Scientist: The target is a YCII-related domain-containing protein from a Flavobacteriales bacterium.

Target sequence: MKAAWWTNGLTVRFSLVLTLFLGVSLTSLAQDTFEHKQGDTVYVMKKYYMVFLMRGDKAFELDSLQLEKIQAGHMAHLDSLAKAGKICMAGPFDEDTEYRGIAIYTNVKDKEEARALAEADPAVKAGRIKIDVRPWWAAKGTKLP

Starting minibinder: MDIRKEIYDKVKNGETNGFGDVLASFSSEERKEAFKFLLELVEDDSITEEERKTARRLLDYFLFFDFDFFFQ

The predicted pose of the binder on its target:
């Protein structure tokens, strides 16, 4: 009784903690980079998230006061994410379509974190824009010339 | 440059593509003036509803164009 109690209790506690720790560690090791070799050149590929900013369902329903306030909040949101290292590139399309621009997200756990950060944008909350999040592989460190 | 005239002509003609080239030619202060004028046009009862909608389409370009703080 005493040996079975302490052995089972202690073994279950250490085993459960160790199992949970190892299980969490394994599930958190999702692949985020790989090497691509072409001749003597090695590219480090990294998973980013391309967020399309699209015309929202309320884009033509907002008055000038709402548009001004939303614009200020939207720019502050993008700036905050860029400074936090969550957005590494952004820009508009130079065409008047449903697609208004992109922001490339990095340093996030997964697609759901990228979506949550993008949806916190006052422009998304107000329905001025809507977003579509797509996982996207690219060579790490590539710069636009 | 007459910022208001250039913006007004775009709105009257429904010219919404390539507005990024126009904004790139403006100074930071001229882009602020353009933004404020477009907000006025959104509420301007002397122009048509379609022209006010055009002003809203042009305002969409500003979702990205004031990145001065982003790249400092």
């Amino acid at each position: 009784m005493k040996a079975a109690w302490w052995t089972n209790g202690l073994t279950v506690r250490f085993s459960l903690v160790l199992t949970l720790f190892l299980g969490v560690s394994l599930t958190s090791l999702a692949q985020d980079t790989f090497e691509h070799k072409q001749g003597d050149t090695v590219y480090v590929m990294k998973k980013y998230y391309m967020v399309f900013l699209m015309r929202g369902d309320k884009a033509f329903e907002l008055d000038s006061l709402q548009l001004e306030k939303i614009q200020a909040g939207h720019m502050a949101h993008l700036d905050s994410l860029a400074k936090a290292g969550k957005i590494c590139m952004a820009g508009p399309f130079d065409e008047d379509t449903e697609y208004r621009g992109i922001a490339i997200y990095t340093n996030v756990k997964d697609k759901e974190e990228a979506r949550a950060l993008a949806e916190a944008d006052p422009a998304v909350k107000a329905g001025r824009i809507k977003i579509d999040v797509r996982p996207w592989w690219a060579a790490k460190g590539t710069k636009l010339p | 440059m007459d910022i208001r005239k250039e913006i007004y002509d775009k709105v009257k003609n429904g010219e919404t593509n390539g507005f990024g080239d126009v904004l790139a030619s403006f100074s930071s202060e001229e882009r602020k003036e353009a933004f404020k004028f477009l907000l006025e046009l959104v509420e301007d009862d002397s122009i048509t509803e379609e022209e006010r909608k055009t002003a809203r389409r042009l305002l969409d370009y500003f979702l990205f164009f004031d990145f001065d703080f982003f790249f400092q």

Colleague: All the structures and binding effects here are computed predictions, not laboratory measurements.

Scientist: The first trial puts alanine in place of the binder's Lys53, which rests against target Phe60, and arginine in place of Phe62, whose backbone hydrogen-bonds to target Gln71. What happens?

Colleague: The pair is predicted to impair binding. Arg62 gains a salt bridge to target Glu68, but Ala53 hardly reaches Phe60, and binder Phe35 loses target Gln71. The lost packing may outweigh the new charge pair.

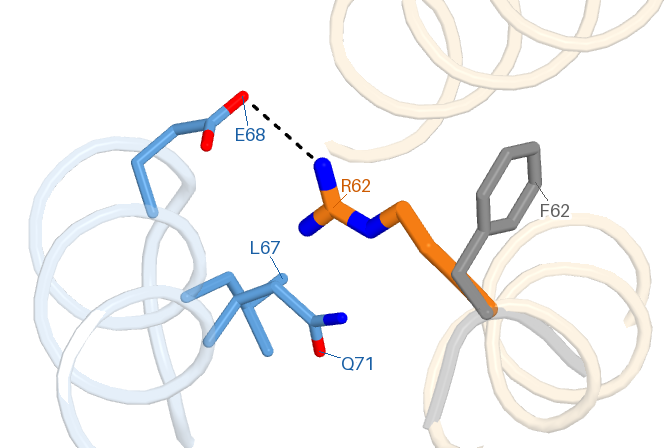
Arginine in place of binder Phe62 near target Leu67, Glu68 and Gln71, with the old side chain gray, the new one orange and target residues blue. In every panel, a dashed line is a polar contact in that particular model; some don't hold up in repeat predictions, and the text doesn't count them.

Scientist: What about glutamate in place of binder Leu59, whose backbone bonds to target Arg128, and isoleucine in place of Phe69, which grazes target Asp79?

Colleague: That ranks far lower than the start. Glu59 forms a salt bridge with Arg128 and Ile69 makes only glancing contact, while binder Asn17 and Gly18 lose their bonds to target Asp96 and Asp94. Placing a charge beside the target's greasy Leu67 may also be costly.

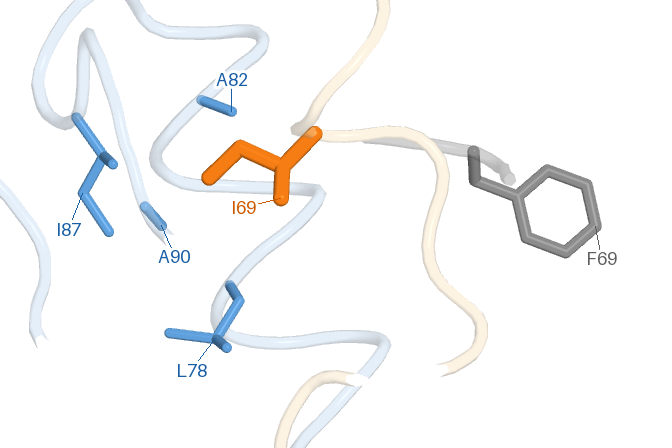
Isoleucine in place of binder Phe69 near target Leu78, Ala82, Ile87 and Ala90, with the old binder overlaid on the new pose.

Scientist: Binder Asp60 forms salt bridges with target Arg55, Arg100 and Arg128. Suppose threonine replaces it, with leucine in place of the lightly touching Phe69?

Colleague: The design is expected to be a weaker binder. Thr60 hydrogen-bonds to Arg100, but the salt bridges vanish, and Leu69 finds no stable partner. The arginine cluster probably needs a negative charge.

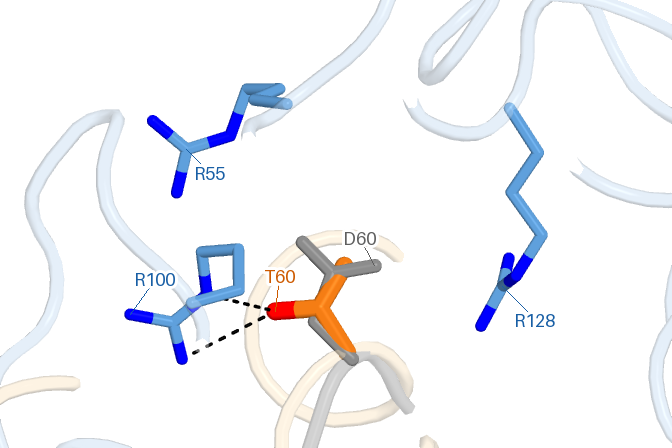
Threonine in place of binder Asp60, with target Arg55, Arg100 and Arg128.

Scientist: And isoleucine in place of binder Phe62, with its backbone bond to target Gln71, plus alanine in place of Phe65, which lies against target Pro92?

Colleague: They are predicted to destabilize the complex. Ile62 keeps the backbone bond, but Ala65 leaves Pro92. Aromatic rings stack well on proline, so that loss is a plausible cause.

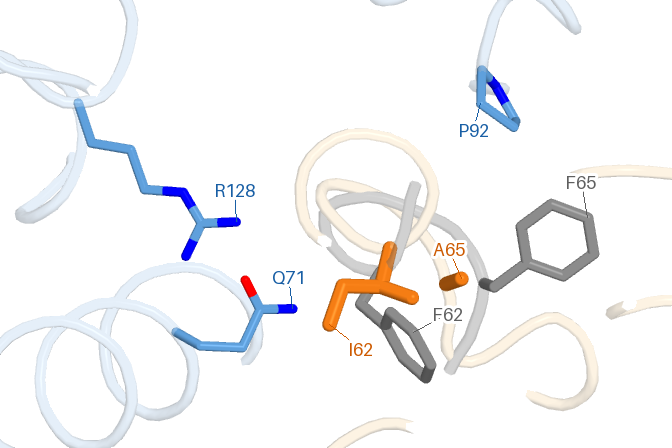
Isoleucine and alanine in place of binder Phe62 and Phe65, with target Gln71, Pro92 and Arg128.

Scientist: Binder Leu39 sits against target Ser64 and Glu68, while Arg57 touches target Phe60 and forms a salt bridge with Asp96. How do glutamine in place of Leu39 and asparagine in place of Arg57 fare?

Colleague: That design is predicted to bind much more weakly. Gln39 hydrogen-bonds to the target's Ser64 backbone, and Asn57 to target Arg55 and Asp96. These neutral bonds seem poor compensation for losing a salt bridge and a hydrophobic side chain.

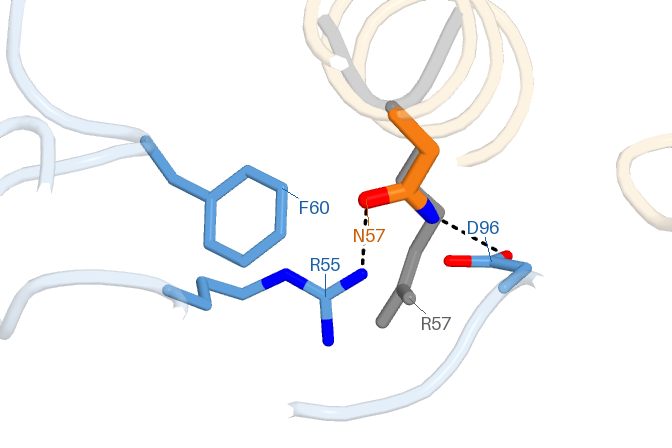
Asparagine in place of binder Arg57, with target Arg55, Phe60 and Asp96.

Scientist: Next is serine in place of binder Asp21, which lies near target Asp94, and tyrosine in place of Arg56, which touches target Phe60 and bonds to the Leu62 backbone.

Colleague: This ranks higher and becomes the current lead, so both substitutions carry forward. Ser21 replaces a like-charge pairing with side-chain and backbone hydrogen bonds to Asp94. Tyr56 keeps the arginine's contacts and adds target Leu67. Relieved repulsion and extra hydrophobic packing could both contribute.

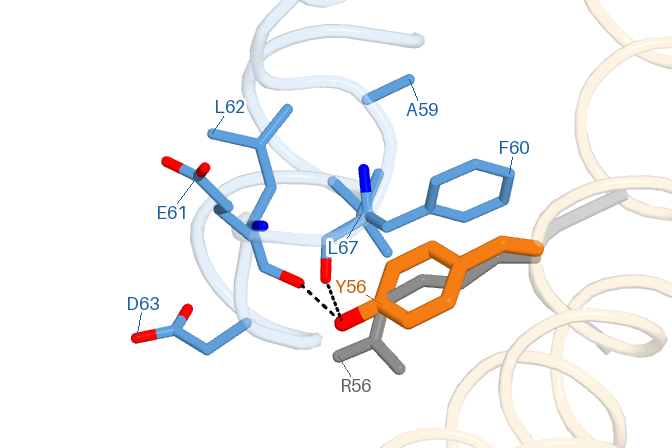
Tyrosine in place of binder Arg56, with target Ala59, Phe60, Glu61, Leu62, Asp63 and Leu67.

Scientist: On that lead, what about aspartate in place of Arg57, which pairs with target Asp96 but sits near Arg55, and threonine in place of Leu63, which nestles against target His74, Arg128 and Ile129?

Colleague: They are predicted to impair binding severely. Asp57 pairs with Arg55 but now faces a like charge in Asp96. Thr63 keeps its backbone bond to His74 and loses the leucine's packing. Either change could account for the drop.

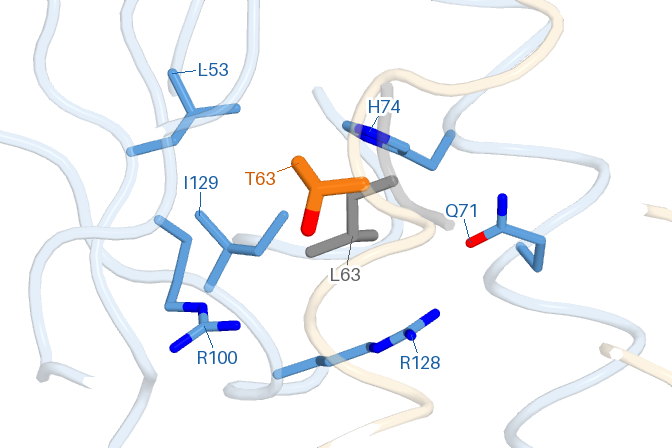
Threonine in place of binder Leu63, with target Leu53, Gln71, His74, Arg100, Arg128 and Ile129.

Scientist: Binder Gly20 bonds through its backbone to target Asp94, and Phe64 lies among target Leu53, Ala90, Gly91, Pro92, Gly101 and Ile102. What if arginine replaces Gly20 and serine replaces Phe64?

Colleague: The result ranks lower than the current lead. Arg20 touches Pro92 and Asp94 but lacks the backbone bond, and Ser64 reaches only Pro92. Serine probably leaves that hydrophobic pocket underfilled.

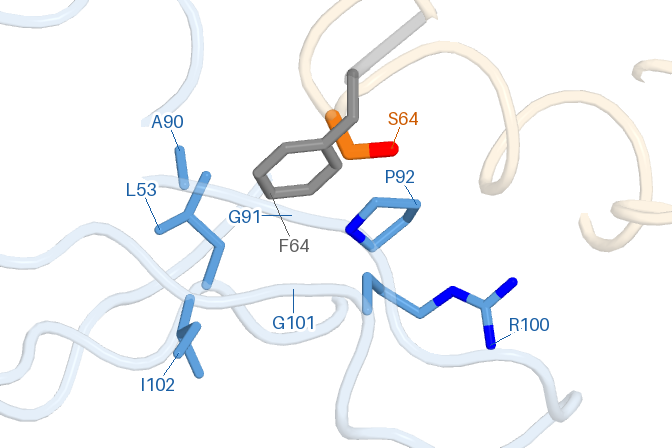
Serine in place of binder Phe64, with target Leu53, Ala90, Gly91, Pro92, Arg100, Gly101 and Ile102.

Scientist: How about glutamate in place of binder Gly18, backbone-bonded to target Asp94, and arginine in place of Phe67, which covers target Met75, Leu78 and Asp79?

Colleague: Predicted binding is about the same, so the lead stays. Glu18 preserves the bond, which needs no particular side chain. Arg67 still touches Met75 and Leu78, perhaps through its aliphatic stem.

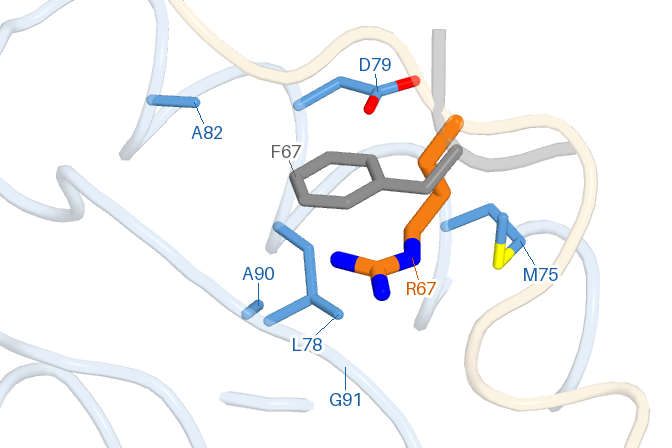
Arginine in place of binder Phe67, with target Met75, Leu78, Asp79, Ala82, Ala90 and Gly91.

Scientist: In the lead, Leu39 contacts target Ser64, Leu67 and Glu68, and Phe69 contacts target Ala82. What do glutamate in place of Leu39 and valine in place of Phe69 do?

Colleague: They are predicted to destabilize the complex. Glu39 bonds to the Glu68 backbone but brings like charges together, and both it and binder Tyr56 lose Leu67. Val69 merely brushes the target. Repulsion and thinner packing are likely reasons.

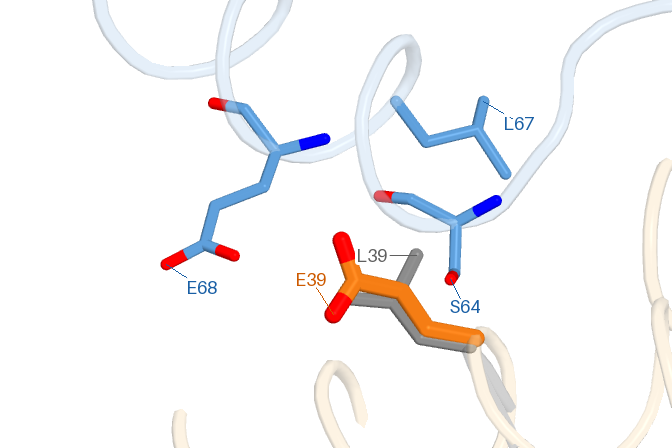
Glutamate in place of binder Leu39, with target Ser64, Leu67 and Glu68.

Scientist: And arginine in place of binder Lys53, which only skims target Phe60 in the lead, with leucine in place of Phe67, over target Met75, Leu78 and Asp79?

Colleague: The design ranks about level with the lead and isn't kept. Arg53 settles against Phe60, and Leu67 retains Met75 and Leu78, so both seem adequate stand-ins.

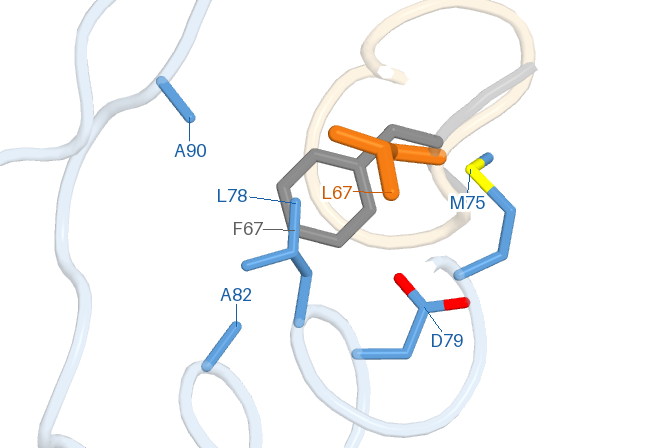
Leucine in place of binder Phe67, with target Met75, Leu78, Asp79, Ala82 and Ala90.

Scientist: Binder Glu43 bonds to the target's Ser64 backbone near Asp63, and Phe70 touches target Ala90. What follows from glutamine in place of Glu43 and tryptophan in place of Phe70?

Colleague: Predicted binding hardly changes, and the lead stands. Gln43 sheds the like-charge pairing but also the hydrogen bond, while Trp70 shifts onto target Gly91 and Pro92. Gains and losses may cancel.

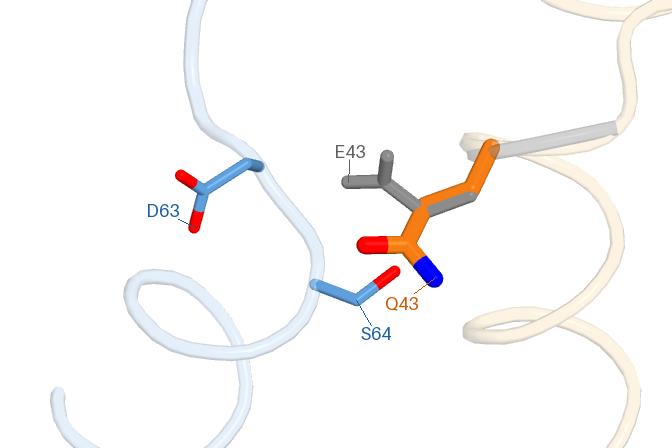
Glutamine in place of binder Glu43, with target Asp63 and Ser64.

Scientist: Then glutamate in place of binder Phe62, backbone-bonded to target Gln71, and lysine in place of Phe67, on the target's Met75 and Leu78 patch?

Colleague: It ranks much like the lead, which is retained. Glu62 keeps the backbone bond, and Lys67 has no lasting contact. Neither ring appears essential, which suggests the earlier drops involving Phe62 owed something to the accompanying alanines.

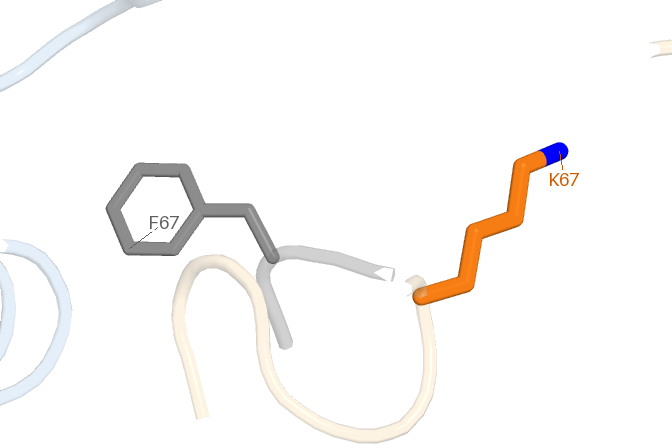
Lysine in place of binder Phe67, with the old binder overlaid on the new pose and no target residue near enough to draw.

Scientist: What about proline in place of binder Leu39, against target Ser64, Leu67 and Glu68, and methionine in place of Phe67, against target Met75, Leu78 and Asp79?

Colleague: That is expected to be a far weaker binder. Pro39 scarcely reaches Ser64, Met67 moves to target Pro92, and binder Gly18 and Ser21 lose their bonds to target Asp94. Since position 67 tolerates other substitutions, the likelier cause is proline distorting its helix.

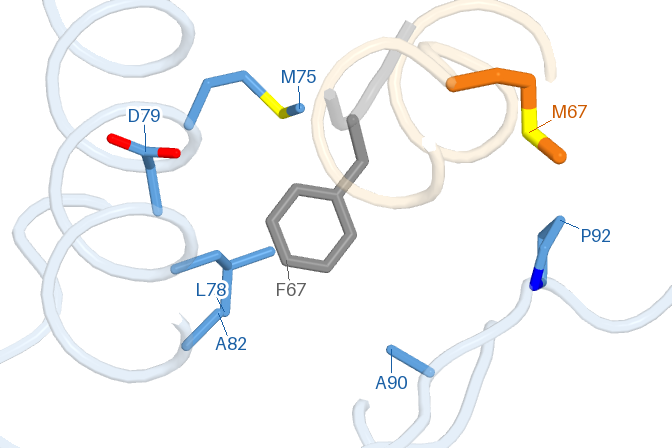
Methionine in place of binder Phe67, with target Met75, Leu78, Asp79, Ala82, Ala90 and Pro92.

Scientist: Take aspartate in place of binder Glu43, bonded to target Ser64, and lysine in place of Arg57, paired with target Asp96. How does that compare?

Colleague: The complex is predicted to be about as stable, so the lead is unchanged. Asp43 still bonds to Ser64, and Lys57 keeps the salt bridge and the contact with target Phe60. Set beside the asparagine and aspartate trials, this suggests that a long, positive side chain is what matters at 57.

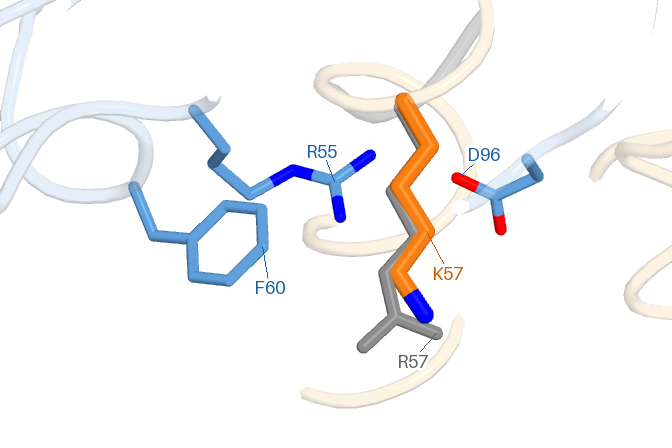
Lysine in place of binder Arg57, with target Arg55, Phe60 and Asp96.

Scientist: And alanine in place of binder Gly20, backbone-bonded to target Asp94, with isoleucine in place of Val42, which touches target Ser64?

Colleague: This is predicted to bind more tightly and becomes the current lead. Ala20 packs against target Pro92 and Asp94 and, unlike arginine, preserves the backbone bond. Ile42 still touches Ser64. Alanine's snug fit and helix preference may help, though isoleucine's share can't be separated.

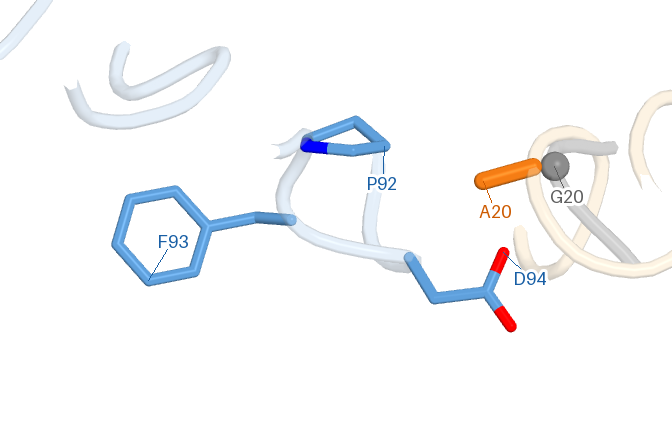
Alanine in place of binder Gly20, with target Pro92, Phe93 and Asp94.

Scientist: Which design is best overall?

Colleague: That one, carrying Ala20, Ser21, Ile42 and Tyr56. It ranks higher than the start, and its interface is predicted with confidence.

Final sequence: MDIRKEIYDKVKNGETNGFASVLASFSSEERKEAFKFLLELIEDDSITEEERKTAYRLLDYFLFFDFDFFFQ

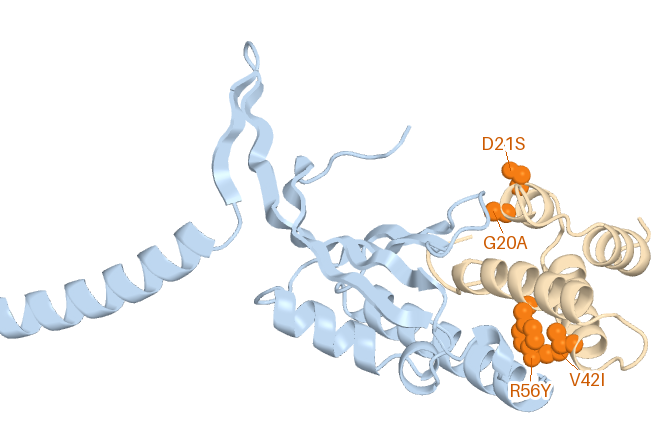
The final complex, with the target pale blue, the binder pale orange and side chains that differ from the start shown as orange spheres.

Scientist: So what does this target want from a binder?

Colleague: Substitutions came in pairs, so individual roles are inferred. The predictions favor hydrophobic bulk at binder Leu63 and Phe64, against target Ile129 and the Leu53 pocket, with Phe65 on target Pro92. They favor Leu39, Ile42 and Tyr56 along the target stretch from Phe60 to Glu68, with lysine or arginine at 53 beside Phe60. Binder Asp60 suits the target's arginine cluster, and arginine or lysine at 57 suits target Asp96. Around target Asp94, they favor intact backbone bonds and small, uncharged Ala20 and Ser21.

Binder positions 18, 43, 62, 67 and 70 look more forgiving. Every design replacing Phe69 ranks lower, so it is safer kept. The predictions argue against shrinking the hydrophobic anchors, putting proline in the helix at 39, placing acids beside target Glu68 or Asp96, and trading packing for a new salt bridge.